Client: The target is a HEPN domain-containing protein: MKSFEEFLRSGIVKKQTPNIHRALSIVKEAESKRDFLETSLKNIPQEKMNFNFIVDSCYDILIELIRAKMLIDGYNSGSSHEAEVSYMRTLGFSESEIRFMDELRYYRNGTKYYGTVLSKEYADKVLEFLKRLYPRLRGLIK

My starting design is a 63-residue minibinder: SKEKILKLLIIAYKQIQKSQSKIQALRDGDDDGDDGEEIEDDLMRDLNWWIRLFDFLLKLYLQ

Backbone model:
């Protein structure tokens, strides 16, 4: 995985004036998605649950919070998910957490381009990952 | 069970309406600063996300 500095050097990530207005808009949407995910988990029977929906939702919530934090810090990711995942190191996340997020990005792309059907076991791991990371990411956005 | 899915459909529909209203407000020239195009693009992606969820939930409801 390329470093955040490599994304800056290549021009994929651009330094700019902090964009607080856009960041707050993104955070509001991420919070709505998280609330809906929680409500869905309580109300959709497990045998009818779409595990790709769970994984996709968890990923989108996390990536959007990282994107918002980058905008607050004065960086525009150019919608590069790879660059956004690389920023997790700057935010103080561990290498194991960054690796999990990068693998999550890969599997989520697999559902979109190759018709991959994700397991309940994987969806449960991703839910636990969201549960651990969400308050830490959200706490960085003040 | 169908009542629970209907609850989720109503929530998703309200989110669709909310996103459409926000996008319309930006297009009507309400001052959202110099970053209005980026915010509109973000909201359009979110709108599509909610529409896909609504479609999935509707299929569940009709089963």
């Amino acid at each position: 995985m390329k470093s955040f500095e490599e994304f800056l050097r290549s021009g994929i990530v651009k330094k700019q004036t902090p964009n607080i207005h856009r960041a707050l808009s993104i955070v509001k949407e991420a919070e709505s998605k998280r609330d809906f995910l929680e409500t869905s988990l309580k109300n959709i029977p497990q045998e009818k649950m779409n595990f790709n929906f769970i994984v996709d939702s968890c990923y989108d919530i996390l990536i959007e919070l990282i994107r918002a934090k980058m905008l607050i810090d004065g960086y525009n990711s150019g919608s590069s998910h790879e660059a956004e995942v690389s920023y997790m190191r700057t935010l103080g996340f561990s290498e194991s957490e960054i690796r999990f997020m990068d693998e999550l990005r890969y599997y989520r792309n697999g559902t979109k381009y190759y018709g991959t059907v994700l397991s309940k076991e994987y969806a449960d791991k991703v839910l636990e990952f969201l549960k651990r990371l969400y308050p830490r990411l959200r706490g960085l956005i003040k | 069970s169908k009542e629970k899915i209907l609850k989720l459909l109503i929530i998703a529909y309200k989110q669709i309406q909310k996103s459409q209203s926000k996008i319309q407000a930006l297009r009507d020239g309400d001052d959202d600063g110099d970053d209005g195009e980026e915010i509109e693009d973000d909201l359009m992606r979110d709108l599509n996300w909610w529409i896909r969820l609504f479609d999935f939930l509707l299929k569940l409801y009709l089963q």

Where does it sit?

Consultant: Its two helices lie across a mostly helical site, with a hydrophobic patch around target Phe36, Ile44 and Phe53 and a charged region around target Arg22, Glu29, Lys33 and Arg67. All structures and outcomes here are computed predictions, untested by experiment.

Client: The first round changes Leu8 to Ala, Asp35 to His, Glu38 to Gln and Phe56 to Gln. On the target, Leu8 touches Phe36, Thr39, Ser40, Asn43 and Ile44; Asp35 hydrogen-bonds to Asn19 and His21; Glu38 pairs with Arg22; and Phe56 meets Asn50.

Consultant: That is a large predicted loss. Ala8 only grazes target Phe36, His35 gives up the hydrogen bonds, and Gln38 trades a salt bridge for a hydrogen bond. Gln56 bonds to the backbone of target Asn50. Lost packing and charge pairing may both contribute.

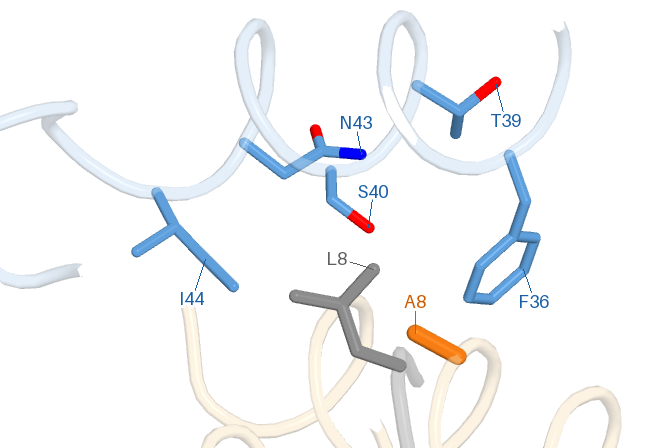
Leu8 to Ala, with the old side chain gray, the new one orange, and target Phe36, Thr39, Ser40, Asn43 and Ile44 blue. Each close-up shows one of several predicted models, with close polar atoms joined by dashes; the text follows the consensus of the predictions, so the two can differ.

Client: What about Asp35 to Asn alone, beside target Asn19 and His21?

Consultant: Predicted binding is unchanged. Asn35 still hydrogen-bonds to target Asn19, so the charge seems dispensable here. Only gains carry forward, so the starting design remains the parent sequence.

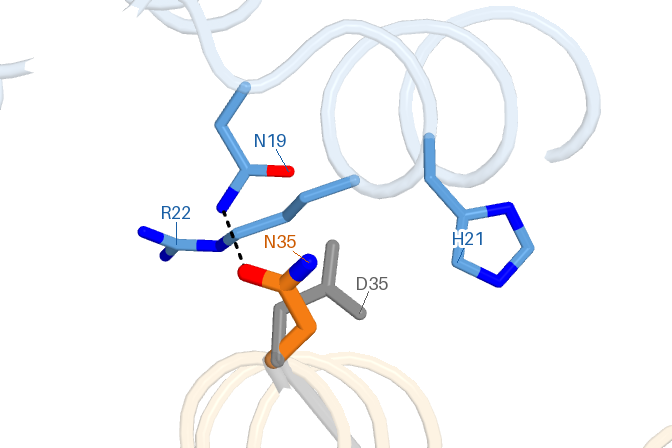
Asp35 to Asn near target Asn19, His21 and Arg22.

Client: And Asp42 to His? The aspartate forms a salt bridge with target Arg22 and touches Ile26.

Consultant: It is predicted to bind much more weakly. His42 hydrogen-bonds to target Glu29 and Arg67, which probably cannot replace the attraction between an acid and Arg22.

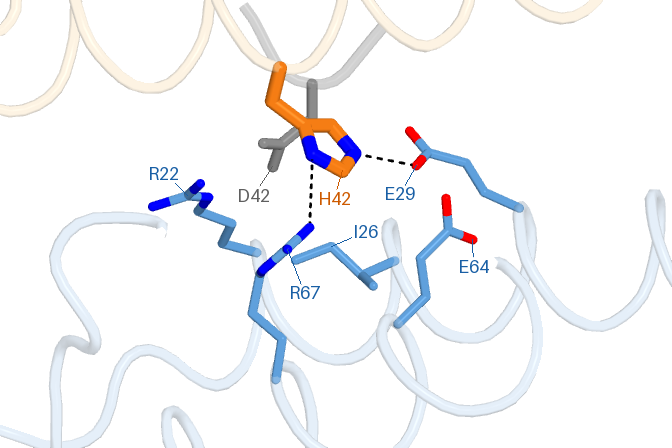
Asp42 to His among target Arg22, Ile26, Glu29 and Arg67.

Client: Next come Lys4 to His, Lys22 to Leu, Asp35 to Glu and Asp46 to Phe. On the target, Lys4 touches Asn43, Lys22 pairs with Glu29, Asp35 bonds to Asn19, and Asp46 pairs with Lys33 near Glu29 and Glu64.

Consultant: The prediction stays level. His4 and Glu35 still touch target Asn43 and Asn19, Leu22 has no lasting partner, and Phe46 rests on target Ile26 and Glu29. Added packing and less repulsion between acids may offset the lost salt bridges.

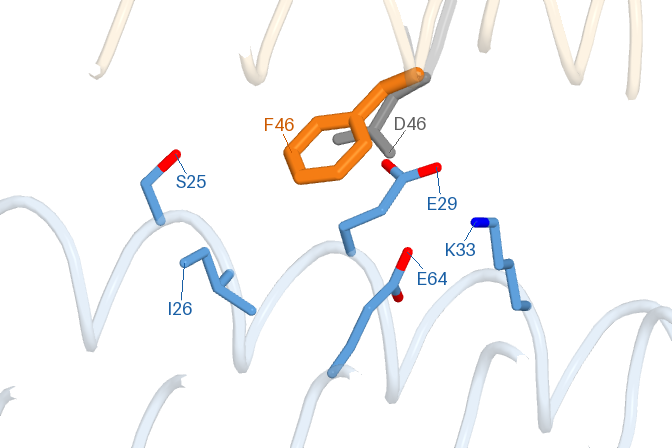
Asp46 to Phe beside target Ile26, Glu29, Lys33 and Glu64.

Client: How does Lys4 to His fare by itself, at that contact with target Asn43?

Consultant: It gives a predicted loss. His4 touches the same residue, so the contacts offer no explanation.

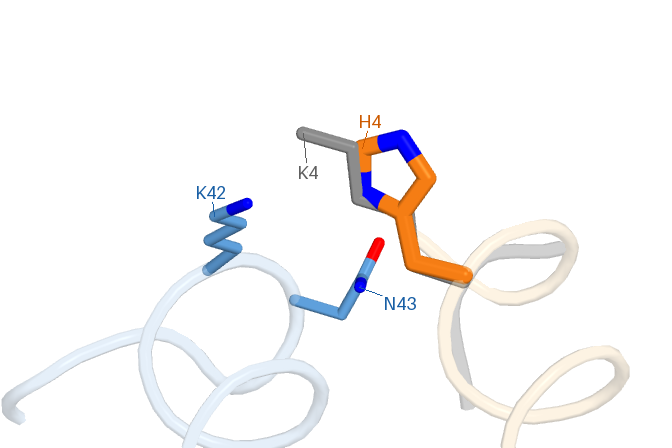
Lys4 to His beside target Lys42 and Asn43.

Client: What of Leu53 to Ala? The leucine lies against target Phe36 and Phe53.

Consultant: This is a predicted gain, and it becomes the parent sequence. Ala53 scarcely reaches either ring, but binder Trp49 now meets target Phe36, and binder Phe56 meets target Ile44. The smaller side chain may let its neighbors settle closer.

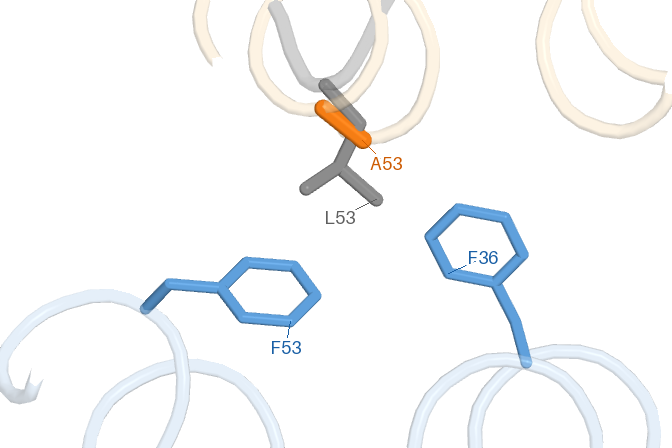
Leu53 to Ala facing target Phe36 and Phe53.

Client: Now take Glu38 to His, Trp49 to Asn, Phe56 to Ser and Leu60 to Asp. On the target, Glu38 pairs with Arg22; Trp49 touches Lys33, Phe36, Ser57 and Asp60; Phe56 covers Ile44, Asn50 and Phe53; and Leu60 meets Ile44 and Lys48.

Consultant: The predicted loss is large, and the binder shifts position. Asn49 bonds to target Ser57, Ser56 to the backbone of target Asn50, and binder Asp60 pairs with target Lys48. Binder positions 38 and 42 lose their salt bridges to Arg22. Small polar groups probably substitute poorly for the hydrophobic face, though no mutation is isolated.

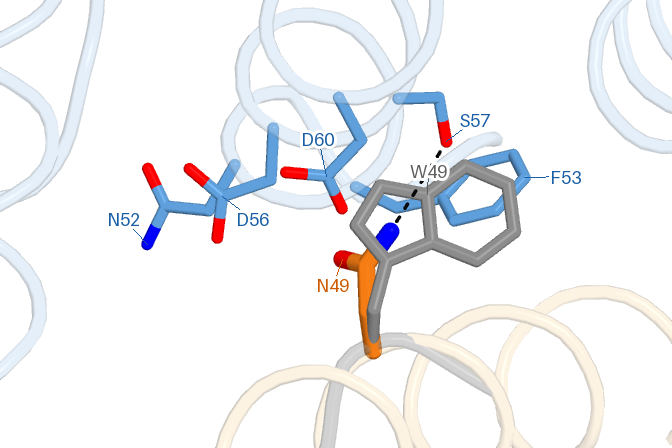
Trp49 to Asn near target Phe53, Ser57 and Asp60, with the old binder laid onto the new pose.

Client: What about Lys4 to Glu, Asp35 to Leu, Leu60 to Trp and Gln63 to Glu? On the target, Lys4 meets Asn43, Asp35 bonds to Asn19, Leu60 touches Ile44 and Lys48, and Gln63 grazes Lys48.

Consultant: The design is predicted to bind more weakly. Glu4 keeps its contact, Trp60 adds target Pro45, and Glu63 pairs with target Lys48. However, Leu35 loses its hydrogen bond, and binder Trp49 switches its bond from target Asp60 to Ser57, which might outweigh the additions.

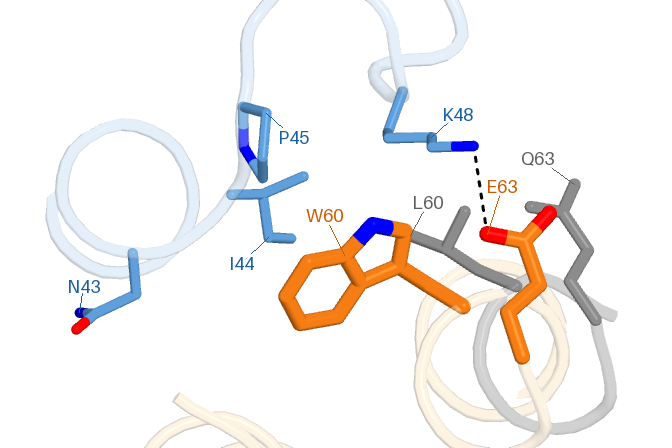
Leu60 to Trp and Gln63 to Glu near target Ile44, Pro45 and Lys48.

Client: Another round combines Lys4 to Asp, Ile11 to Arg, Gln15 to Arg and Leu60 to Val. On the target, Lys4 touches Asn43, Ile11 meets Phe36, Gln15 brushes Ser32, and Leu60 covers Ile44 and Lys48.

Consultant: Predicted binding holds steady. Arg11 and Arg15 form salt bridges with target Asp35 and Glu29, while Asp4 and Val60 keep the old contacts. Binder Leu8 leaves target Ile44, perhaps cancelling any benefit.

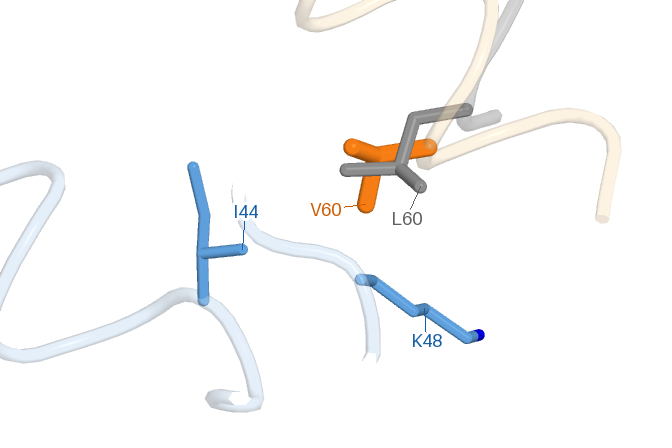
Leu60 to Val beside target Ile44 and Lys48.

Client: And binder Asp35 to Glu alone, where the aspartate bonds to target Asn19?

Consultant: No real change is predicted. Glu35 only skims target Asn19 and His21, suggesting that this hydrogen bond matters little.

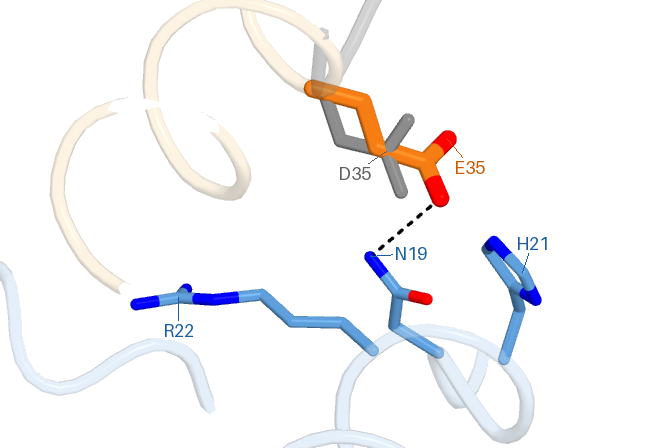
Asp35 to Glu near target Asn19, His21 and Arg22.

Client: How about Glu38 to Asp? The glutamate pairs with target Arg22 and hydrogen-bonds to Asn76.

Consultant: It is predicted to bind about as tightly. The shorter acid keeps both interactions, so either length seems to fit.

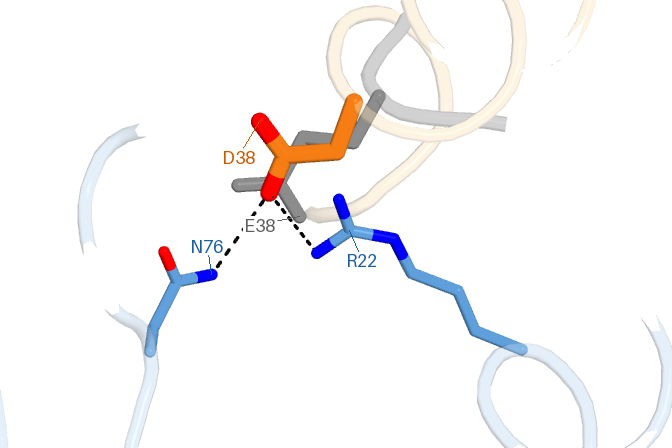
Glu38 to Asp beside target Arg22 and Asn76.

Client: Binder Arg45 sits near target Arg22 and Arg67. What does Arg45 to Gly do?

Consultant: The prediction is essentially unchanged. Gly45 makes no lasting contact, and removing the like charge brings no evident benefit.

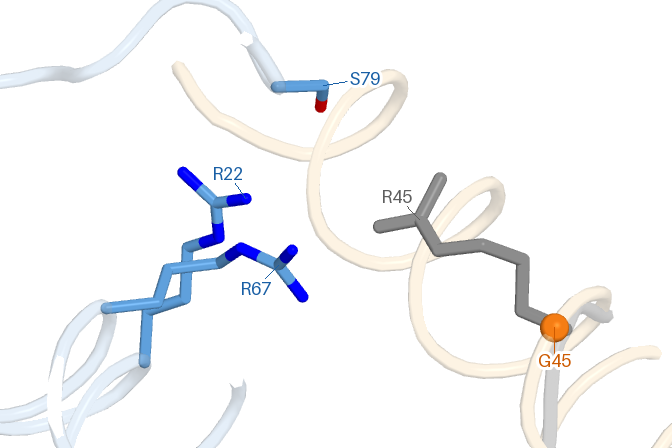
Arg45 to Gly near target Arg22, Arg67 and Ser79.

Client: And Arg45 to Gln, beside those same arginines?

Consultant: Again predicted binding is level, and Gln45 finds no regular partner. Glutamine suits helices better than glycine does, so a helix penalty is unlikely to be hiding a gain in the previous round.

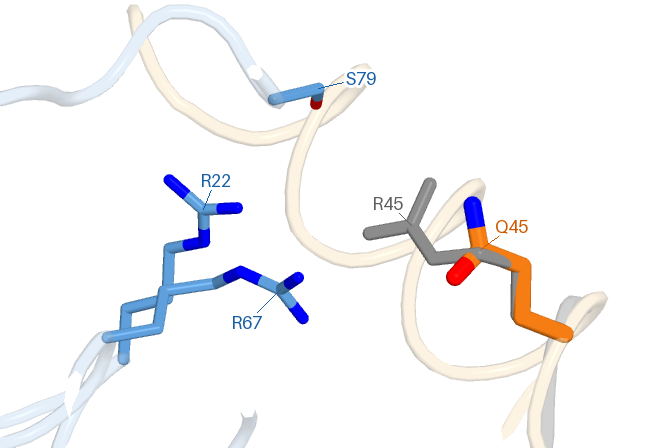
Arg45 to Gln near target Arg22, Arg67 and Ser79.

Client: Next are Asp30 to Gly, Ile39 to Val, Trp49 to Phe and Leu57 to Val. Asp30 has no lasting contact. On the target, Ile39 touches Arg22, Leu57 meets Phe36, and Trp49 touches Lys33, Phe36 and Ser57 while bonding to Asp60.

Consultant: This design is predicted to bind more tightly and becomes the parent sequence. Gly30 stays free, Val39 keeps target Arg22, Phe49 keeps target Lys33 and Ser57, and Val57 only grazes target Phe36. Binder Asp35 takes over the Arg22 salt bridge from Glu38 and bonds to target Gln16. Smaller side chains may allow a better fit, but no single mutation can take the credit.

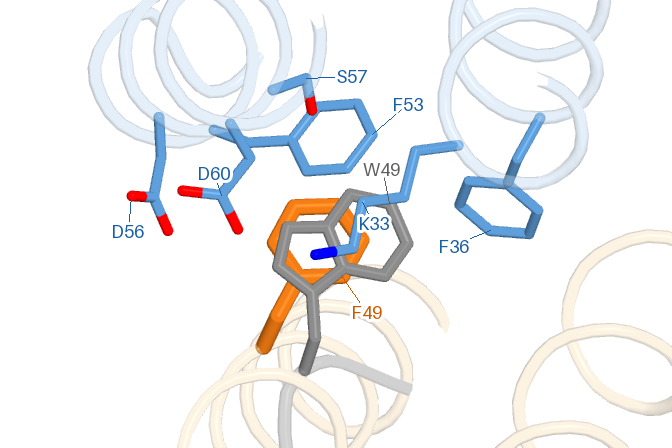
Trp49 to Phe among target Lys33, Phe36, Ser57 and Asp60.

Client: What of Glu38 to Asp, Asp41 to Gly, Arg45 to Gly and Asp46 to Asn? On the target, Glu38 now touches Asn76 and Gly78, Asp41 bonds to Ser79, Arg45 lies near Arg67, and Asp46 pairs with Lys33.

Consultant: Neither gain nor loss is predicted. The glycines make no lasting contact, and Asn46 hydrogen-bonds to target Lys33. Asp38 pairs with target Arg22 as binder Asp35 lets go, possibly an even exchange.

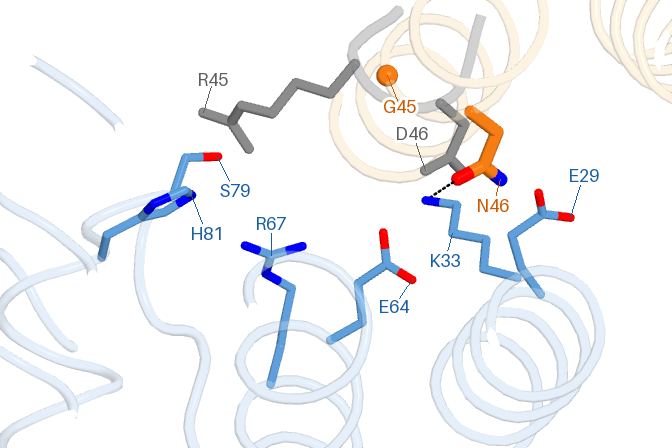
Asp46 to Asn and Arg45 to Gly near target Glu29, Lys33 and Arg67.

Client: Consider Ala12 to Lys, Gln15 to Asn, Asp34 to Gln and Val39 to Tyr. Asp34 has no regular partner. On the target, Ala12 meets Phe36, Gln15 brushes Glu29 and Ser32, and Val39 touches Arg22.

Consultant: A large predicted loss follows. Lys12 pairs with target Glu29 and Tyr39 bonds to target His21, while Asn15 and Gln34 hold no contact. Binder Leu8 loses target Ser40 and Ile44, so the added bulk may disturb the first helix's packing.

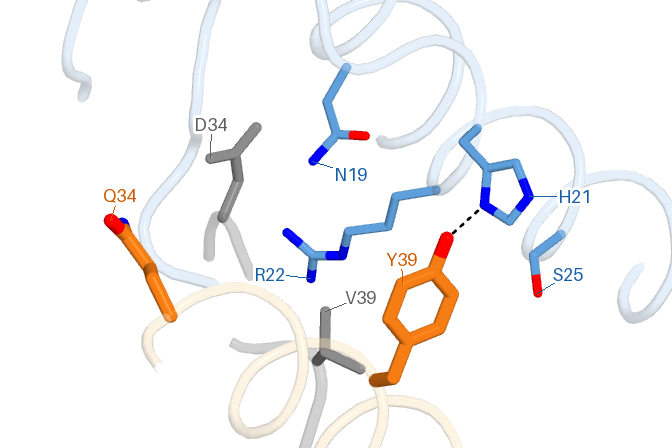
Val39 to Tyr and Asp34 to Gln with target Asn19, His21 and Arg22.

Client: And Lys7 to Pro? The lysine has no lasting target contact.

Consultant: Predicted binding stays about the same. Pro7 also stays clear, and the backbone of binder Lys4 gains a hydrogen bond to target Asn43. Proline usually disrupts helices, but may be tolerated this near the start of one.

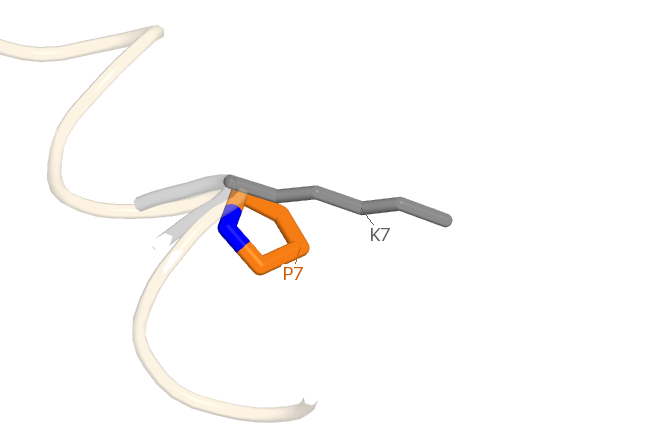
Lys7 to Pro, with no target residue close enough to draw.

Client: Which design comes out best?

Consultant: It carries Asp30 to Gly, Ile39 to Val, Trp49 to Phe, Leu53 to Ala and Leu57 to Val. Its interface is confidently modelled, and it is predicted to bind more tightly than the start: SKEKILKLLIIAYKQIQKSQSKIQALRDGGDDGDDGEEVEDDLMRDLNFWIRAFDFVLKLYLQ

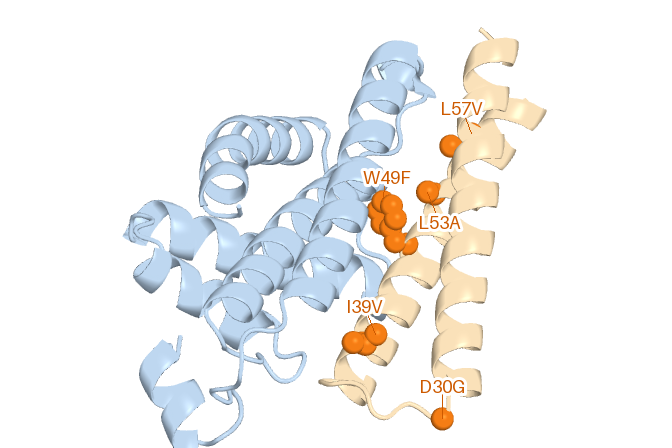
The final complex, with the target pale blue, the binder pale orange and the side chains that differ from the start as orange spheres.

Client: So what does this target want from a binder?

Consultant: The predictions favor a hydrophobic face of moderate bulk. Binder Leu8, Ile11, Ala12 and Trp50 surround target Phe36, while Phe56 and Leu60 cover target Ile44. Alanine is preferred to leucine at binder position 53, and an aromatic ring at 49 lies against target Lys33 and Ser57.

They also favor acids facing target Arg22 and Arg67, most clearly binder Asp42, with another at 35 or 38 reaching Arg22. Binder position 45 is tolerant. They argue against histidine at 42 or, on its own, at 4. On the less certain evidence of combined mutations, avoid shrinking Leu8, making the hydrophobic face polar, or enlarging positions 12 and 39. Extra salt bridges bring no predicted gain here when they come with lost packing around Leu8.